The target was a ketoreductase (KR) domain-containing protein from Actinomycetes.

Target sequence: MKHTIVMTGASRGIGNIAAVRMLRDTEDMHLVVTTRNRGDDLVAQLVRDSGNRQVSWVDAELSSLSSIRSAAAEIAHRLDSGLLPR

Starting nanobody sequence: QVQLVESGGGSVQAGGSLRLSCAASGYISSLNAVAWFRQAPGKGDERVAVIRTRSGSTNYADSVKGRFTISQDNAKNTVYLQMNSLKPEDTALYYCASYTFLNPDLLDINWGQGTQVTVSS

A model of the two together, with the target as the first chain:
């Protein structure tokens, strides 16, 4: 079973607090945070503050991640291009 | 949390057809989208088709346009991938994913386990 959350706005403020809480509270989830830069620093801080290593980052304009998690990265790109209507 | 089970994979000669099914444990009409992905040996993942399950609008990778069709049956809570004119390069593990926006900043993605498609020349 796989469960991925893709989250925007996690780099600071209320979004960062929410990301830390989600990582503390959920064991069966991988969190992908989108950011334009300093993603390694953000992930390190999220791991440090939550104790959960199931977090990675993607550039909002992703083109080439090659893992099964590249599907999450493609979906983050699609947020910019077409999946936004609710 | 929605669970997804793929079926319909198998072996087929080049030029043949297969239809894959992605059965959901809940209503697909409550999802935002369902997509089909594939992972070929030694390659990364490719999203081959997407359907927005409320509007019915679709999008396809260039590699499969004109040959593959994604569709939905809301009564059966199932999304299909009809694959025609299959080529050896279509050989891959095919899996589906559901997309649900929990709010504007949180996209929840649930993954199926996949079904193997092998196309022989």
């Amino acid at each position: 079973m796989k469960h991925t959350i893709v989250m925007t706005g996690a780099s600071r403020g209320i979004g960062n607090i929410a990301a830390v809480r989600m990582l503390r509270d959920t064991e069966d989830m991988h969190l992908v945070v989108t950011t334009r830069n300093r993603g390694d620093d953000l992930v390190a801080q999220l791991v440090r503050d939550s104790g959960n290593r199931q977090v990675s980052w993607v550039d909002a304009e992703l083109s080439s991640l090659s893992s099964i998690r590249s599907a999450a990265a493609e979906i983050a790109h699609r947020l910019d291009s077409g999946l936004l209507p609710r | 949390q929605v669970q997804l089970v793929e079926s319909g994979g198998g072996s087929v000669q080049a030029g043949g057809s297969l239809r894959l099914s992605c059965a959901a444990s809940g209503y697909i009409s409550s999802l935002n989208a369902v997509a089909w992905f594939r992972q070929a040996p030694g390659k990364g993942d490719e999203r081959v088709a997407v359907i927005r399950t409320r509007s019915g609008s679709t999008n396809y990778a260039d590699s499969v346009k004109g040959r593959f069709t994604i569709s939905q049956d809301n009564a059966k809570n199932t999304v299909y991938l009809q694959m025609n004119s299959l080529k050896p390069e279509d050989t891959a593990l095919y899996y589906c994913a559901s997309y649900t926006f929990l709010n504007p900043d949180l996209l929840d993605i649930n993954w199926g386990q996949g079904t193997q498609v092998t196309v022989s020349s």

All structures and outcomes described here were computed predictions, not measurements.

Round 1 introduced R54F+N110G into the starting nanobody, the first parent sequence. R54 in CDR2 had no stable target contact, and N110 in CDR3 only grazed target K2 and H3. Predicted binding was far weaker than that of the parent sequence. The variant could not be placed reliably on the target. Glycine may have loosened CDR3, but neither substitution was tested alone.

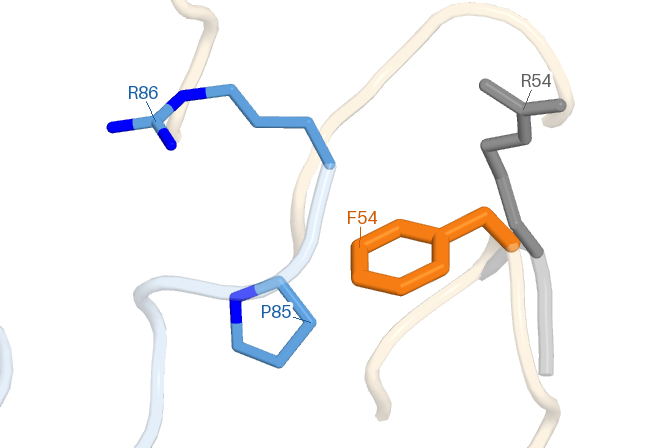
R54F overlaid on the parent pose near target P85 and R86, with the old side chain gray, the new one orange and target residues blue. Throughout, dashed lines are the polar contacts of just the one model drawn; the description keeps to bonds found in a majority of the models.

Round 2 tested V50T+Y99F+L102I. Neither V50 in CDR2 nor Y99 in CDR3 made a lasting contact, while CDR3 L102 brushed target I5. The variant was predicted to bind better and became the parent sequence. F99 packed against target I68 and A72, and framework W111 gained a backbone hydrogen bond with target K2; T50 and I102 added no contacts. Removing the tyrosine hydroxyl plausibly suited this nonpolar helical surface, although its effect was not isolated.

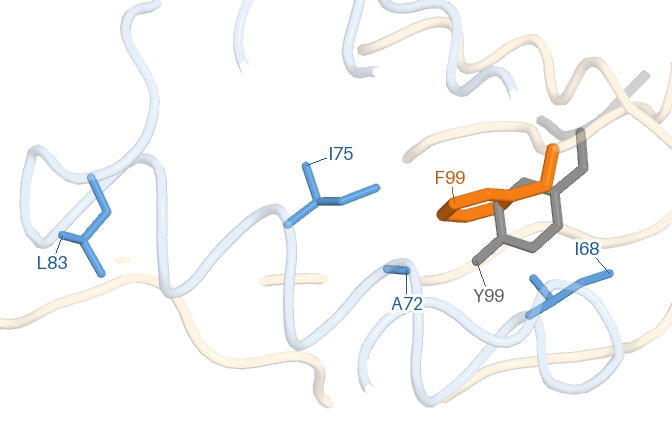
Y99F beside target I68, A72, I75 and L83.

Round 3 made D105G+D108P+I109F in CDR3. D105 and I109 formed backbone hydrogen bonds with target T8 and T4, respectively, while D108 hydrogen-bonded to target H3 and rested on I5. The substitutions were predicted to reduce affinity sharply, and no dependable complex emerged. This CDR3 segment paired with a target strand, an arrangement that flexible glycine, backbone-constraining proline or bulkier phenylalanine could each have disturbed.

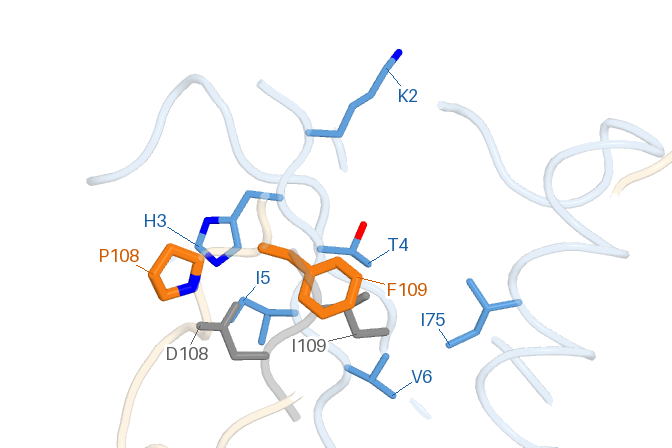
I109F and D108P overlaid on the parent pose, with target K2 through V6 and I75.

Round 4 combined S55D+D105N. S55 in CDR2 had no persistent contact, whereas D105 hydrogen-bonded with target T8. The binder was expected to bind more tightly, and both substitutions were carried forward. N105 kept the bonds to T8, and D55 remained unengaged. The binder shifted, bringing framework D45 and R47 and CDR3 F101 against target L79, A72 and S66, respectively. This broader footprint may have explained the gain.

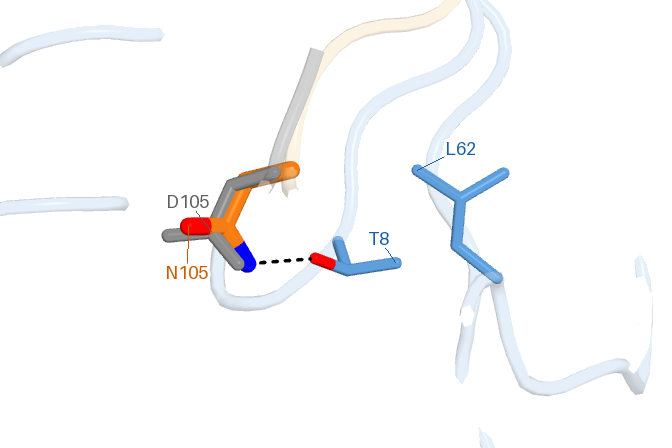
D105N with target T8 and L62.

Round 5 examined R52K+D108G. R52 in CDR2 lay against target I68, and D108 contacted target H3 and I5. The modelled complex was much less tightly bound than that of the parent sequence. K52 met target L65, G108 lost the H3 hydrogen bond, and binder W111 disengaged from target K2. Glycine within the paired strand was a plausible cause, though lysine may have contributed.

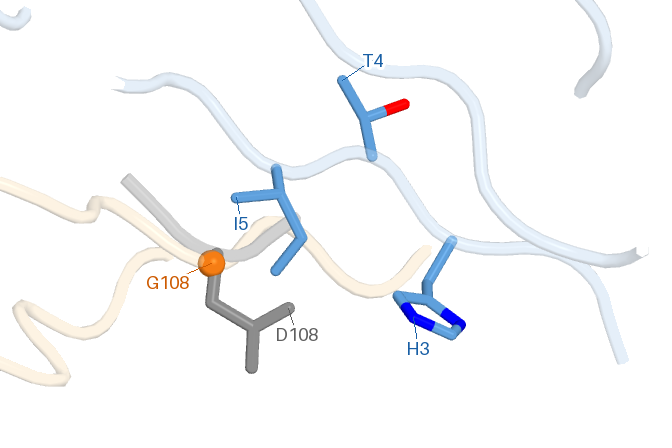
D108G opposite target H3, T4 and I5.

Round 6 introduced N32D+F99W+L106H. N32 in CDR1 touched target I68; in CDR3, F99 met target A72 and I75, and L106 met M7. Computed binding was far weaker than that of the parent sequence, with no well-defined binding mode. Polar histidine may have suited the methionine surface poorly, or tryptophan may have crowded the helix.

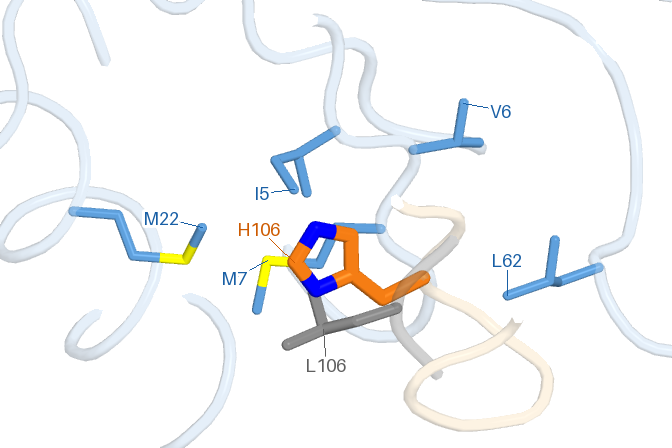
L106H overlaid on the parent pose among target I5, V6, M7, M22 and L62.

Round 7 tested N59Q+L107G. N59 in CDR2 rested on target R69, while L107 in CDR3 both packed against target V6 and paired with its backbone. The variant was predicted to bind much worse, and its position on the target was uncertain. Glycine removed a hydrophobic side chain and added flexibility midway along the paired strand, a likelier explanation than the conservative change at position 59.

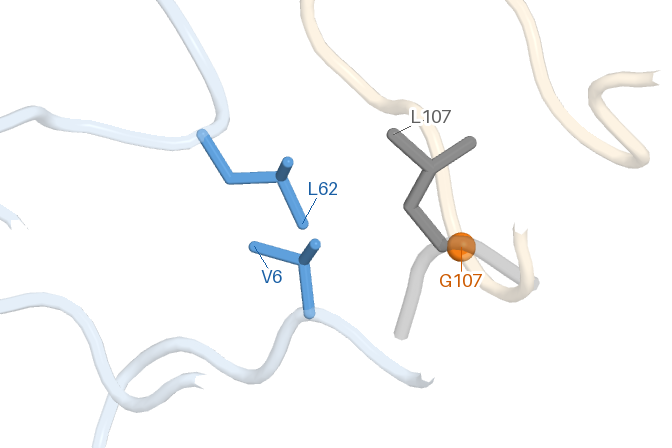
L107G overlaid on the parent pose beside target V6 and L62.

Round 8 made R52M+N110A, replacing residues that lay against target I68 and skimmed target K2 and H3, respectively. The pair was predicted to roughly preserve affinity, and the parent sequence was retained. M52 packed against target R69, A110 kept the same light contacts, and binder R47 and F101 left target A72 and S66. Neither original side chain appeared essential.

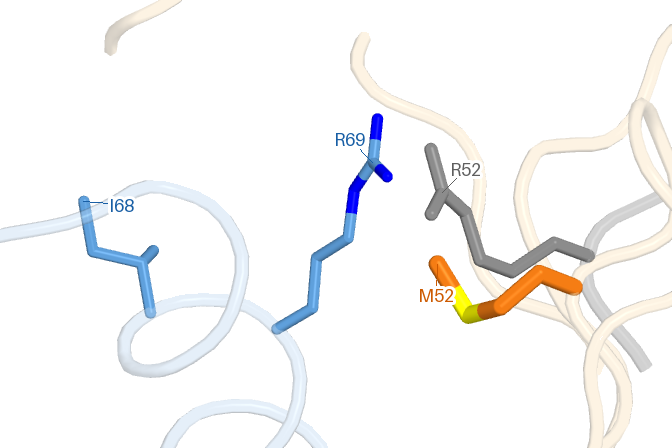
R52M near target I68 and R69.

Round 9 examined D108N+I109E. D108 contacted target H3 and I5, while I109 paired with the target backbone at T4 and packed against T4 and I75. The binder was expected to bind far less tightly, and no reliable arrangement was found. The likely difficulty was a charged glutamate facing the hydrophobic I75, although a contribution from D108N could not be excluded.

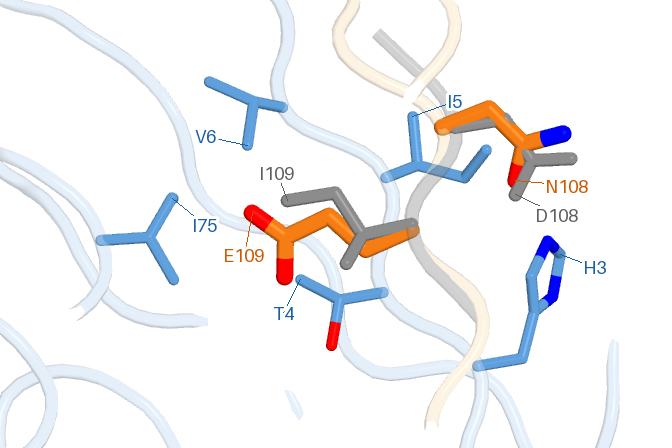
I109E and D108N overlaid on the parent pose, with target H3 through V6 and I75.

Round 10 introduced F101V+N110Q in CDR3, where F101 touched target S66 and N110 grazed target K2 and H3. The modelled complex was about as tightly bound as before, so the parent sequence stayed. V101 met target L65, and Q110 packed against and hydrogen-bonded to target H3. Losses elsewhere, including binder R47 against target A72, may have offset the new bond.

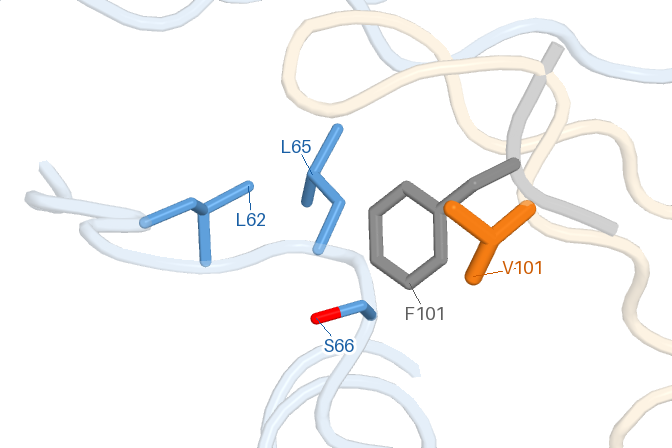
F101V with target L62, L65 and S66.

Round 11 tested L106Y+I109V. L106 lay against target M7, and I109 against target T4 and I75. Predicted binding was weaker than that of the parent sequence. Y106 reached target M22 as well as M7, but V109 lost I75 despite keeping its backbone bond, and binder W111 lost its backbone bond with target K2. The shorter reach of valine may have outweighed the added aromatic contact, or tyrosine may itself have fitted poorly.

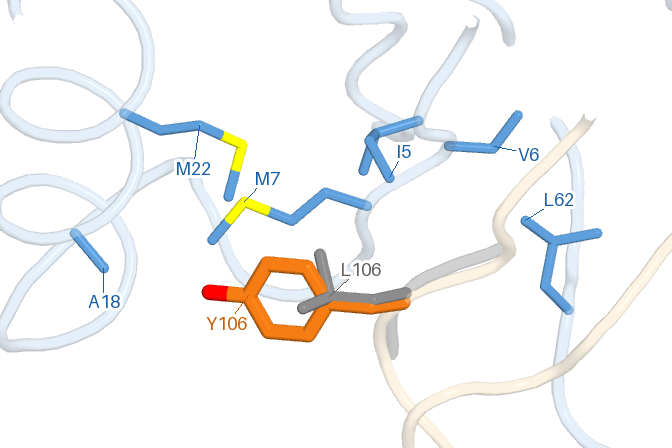
L106Y among target I5, V6, M7, A18, M22 and L62.

Round 12 combined R52V+I109T. R52 contacted target I68, and I109 bridged target T4 and I75. The variant was predicted to bind worse. V52 met target L65, while T109 formed an additional hydrogen bond to the target T4 backbone but no longer reached I75. As in round 11, a smaller residue at position 109 accompanied a decline, suggesting that the nonpolar bulk of isoleucine mattered.

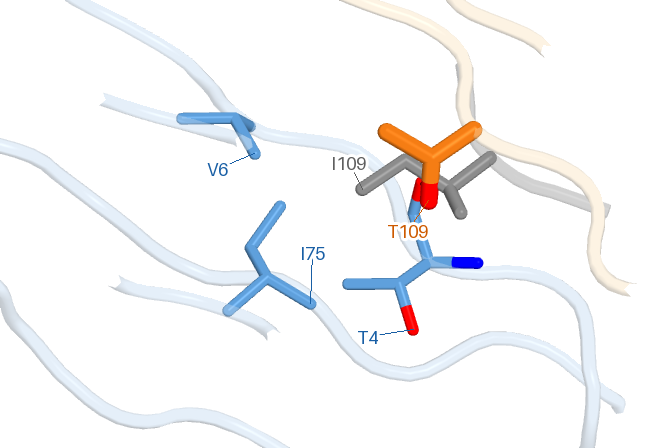
I109T beside target T4, V6 and I75.

Round 13 made T50S+L107F. T50 lightly touched target I68 and A72, and L107 engaged target V6 through backbone and side chain. The substitutions were predicted to reduce affinity greatly. F107 kept V6 and reached target I68 and A71, while S50 disengaged and binder R47 and F101 lost target A72 and S66. The contacts did not readily explain so large a decline; the ring may have wedged the surrounding surfaces apart.

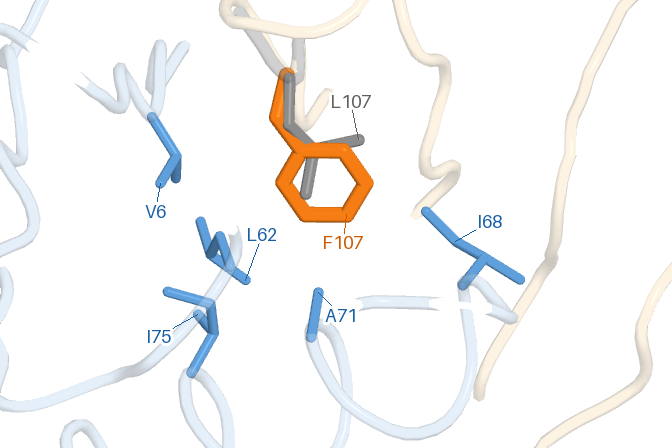
L107F with target V6, L62, I68, A71 and I75.

Round 14 examined N32D+D108S. N32 rested on target I68, and D108 hydrogen-bonded to target H3 and touched I5. The binder was expected to bind more tightly and became the parent sequence. S108 kept the H3 bond without the I5 contact, D32 had no stable partner, and binder F101 left target S66. These losses did not explain the gain, although a small neutral side chain at position 108 may have been easier to bury than a carboxylate.

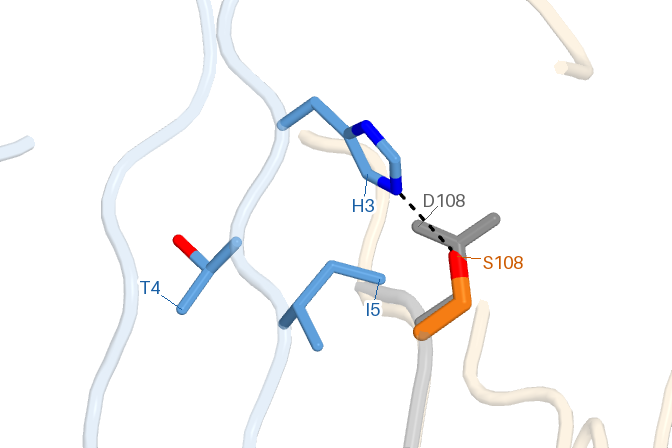
D108S opposite target H3, T4 and I5.

Round 15 introduced L31D+R52K in CDR1 and CDR2. Neither residue had a stable target contact in the current parent sequence. The modelled complex was less tightly bound. K52 brushed target R69 and D31 made no lasting contact, while binder Q1 lost target H3 and binder F101 lost target L62. The effect therefore seemed indirect, and R52K, also present in round 5, was again not isolated.

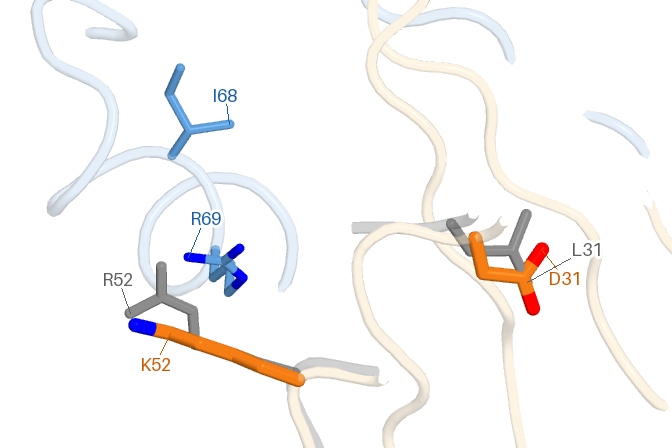
R52K and L31D with target I68 and R69.

Round 16 tested P104V+L106I in CDR3, where P104 skimmed target T8 and L106 lay against target M7. Computed binding was on par with that of the parent sequence, which was kept. V104 grazed target T8 and L62, I106 packed against target I5 instead of M7, and binder L107 lost target L62. One aliphatic contact apparently could replace another at position 106.

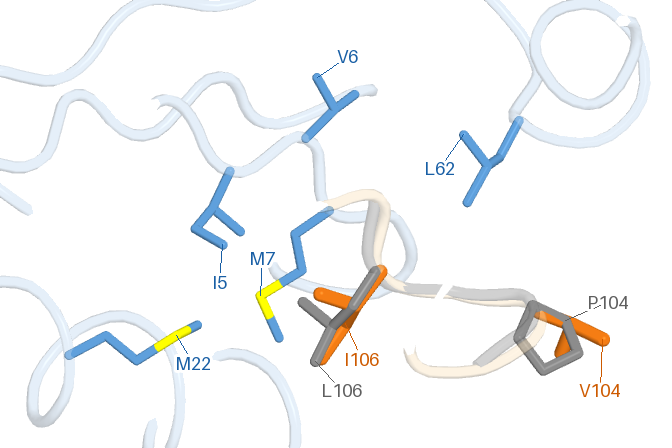
L106I and P104V near target I5, V6, M7, M22 and L62.

Round 17 made N105D+S108E, replacing residues hydrogen-bonded to target T8 and H3, respectively. The variant was predicted to bind worse. D105 kept the T8 bonds, whereas E108 packed against target H3 and I5 without the hydrogen bond. That loss, or the return of negative charge to the paired strand, may have outweighed new packing elsewhere against target L65 and V6.

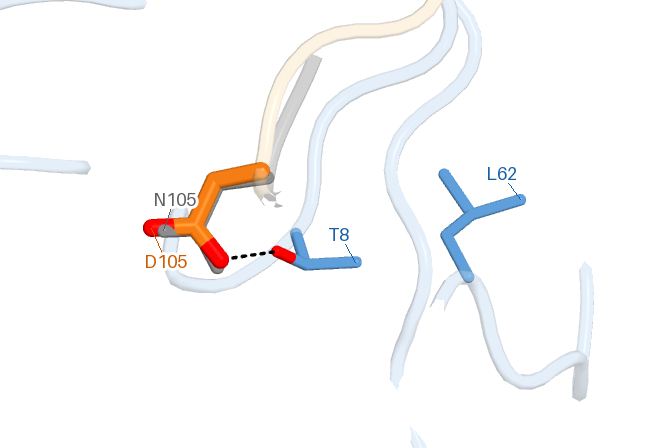
N105D with target T8 and L62.

The best design overall came from round 14 and carried N32D+V50T+S55D+Y99F+L102I+D105N+D108S. It was predicted to bind far better than the starting nanobody, with moderate confidence in the modelled interface.

Final sequence: QVQLVESGGGSVQAGGSLRLSCAASGYISSLDAVAWFRQAPGKGDERVATIRTRDGSTNYADSVKGRFTISQDNAKNTVYLQMNSLKPEDTALYYCASFTFINPNLLSINWGQGTQVTVSS

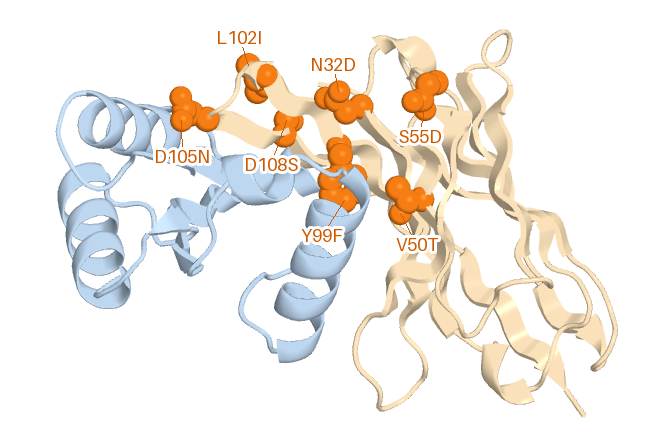
The final complex, with the target pale blue, the binder pale orange and side chains that differ from the start shown as orange spheres.

Overall, the predictions favored a binder that paired along the target strand, with binder N105, L107, I109 and W111 forming backbone hydrogen bonds to target T8, V6, T4 and K2, respectively. They favored aliphatic side chains along this segment: leucine or isoleucine at 106, leucine at 107 and isoleucine at 109. Neutral hydrogen-bonding residues, asparagine at 105 and serine at 108, featured in better designs than their acidic counterparts, while position 110 tolerated alanine and glutamine. A second binder surface covered the target's helical face, with F99 on A72, framework F37 on A72 and A76, and F101 on L62 and I68. Nonpolar residues appeared to suit it, with phenylalanine preferred at 99 and valine tolerated at 101. At the edges, binder Q1 hydrogen-bonded to target H3, and binder D45 formed a salt bridge with target R86.

The predictions disfavored variants with glycine or proline within binder positions 105 to 110, histidine or tyrosine at 106, phenylalanine at 107, or a smaller, polar, charged or aromatic residue at 109. Because every round combined substitutions, these preferences remained inferences, and added contacts alone did not ensure stronger predicted binding.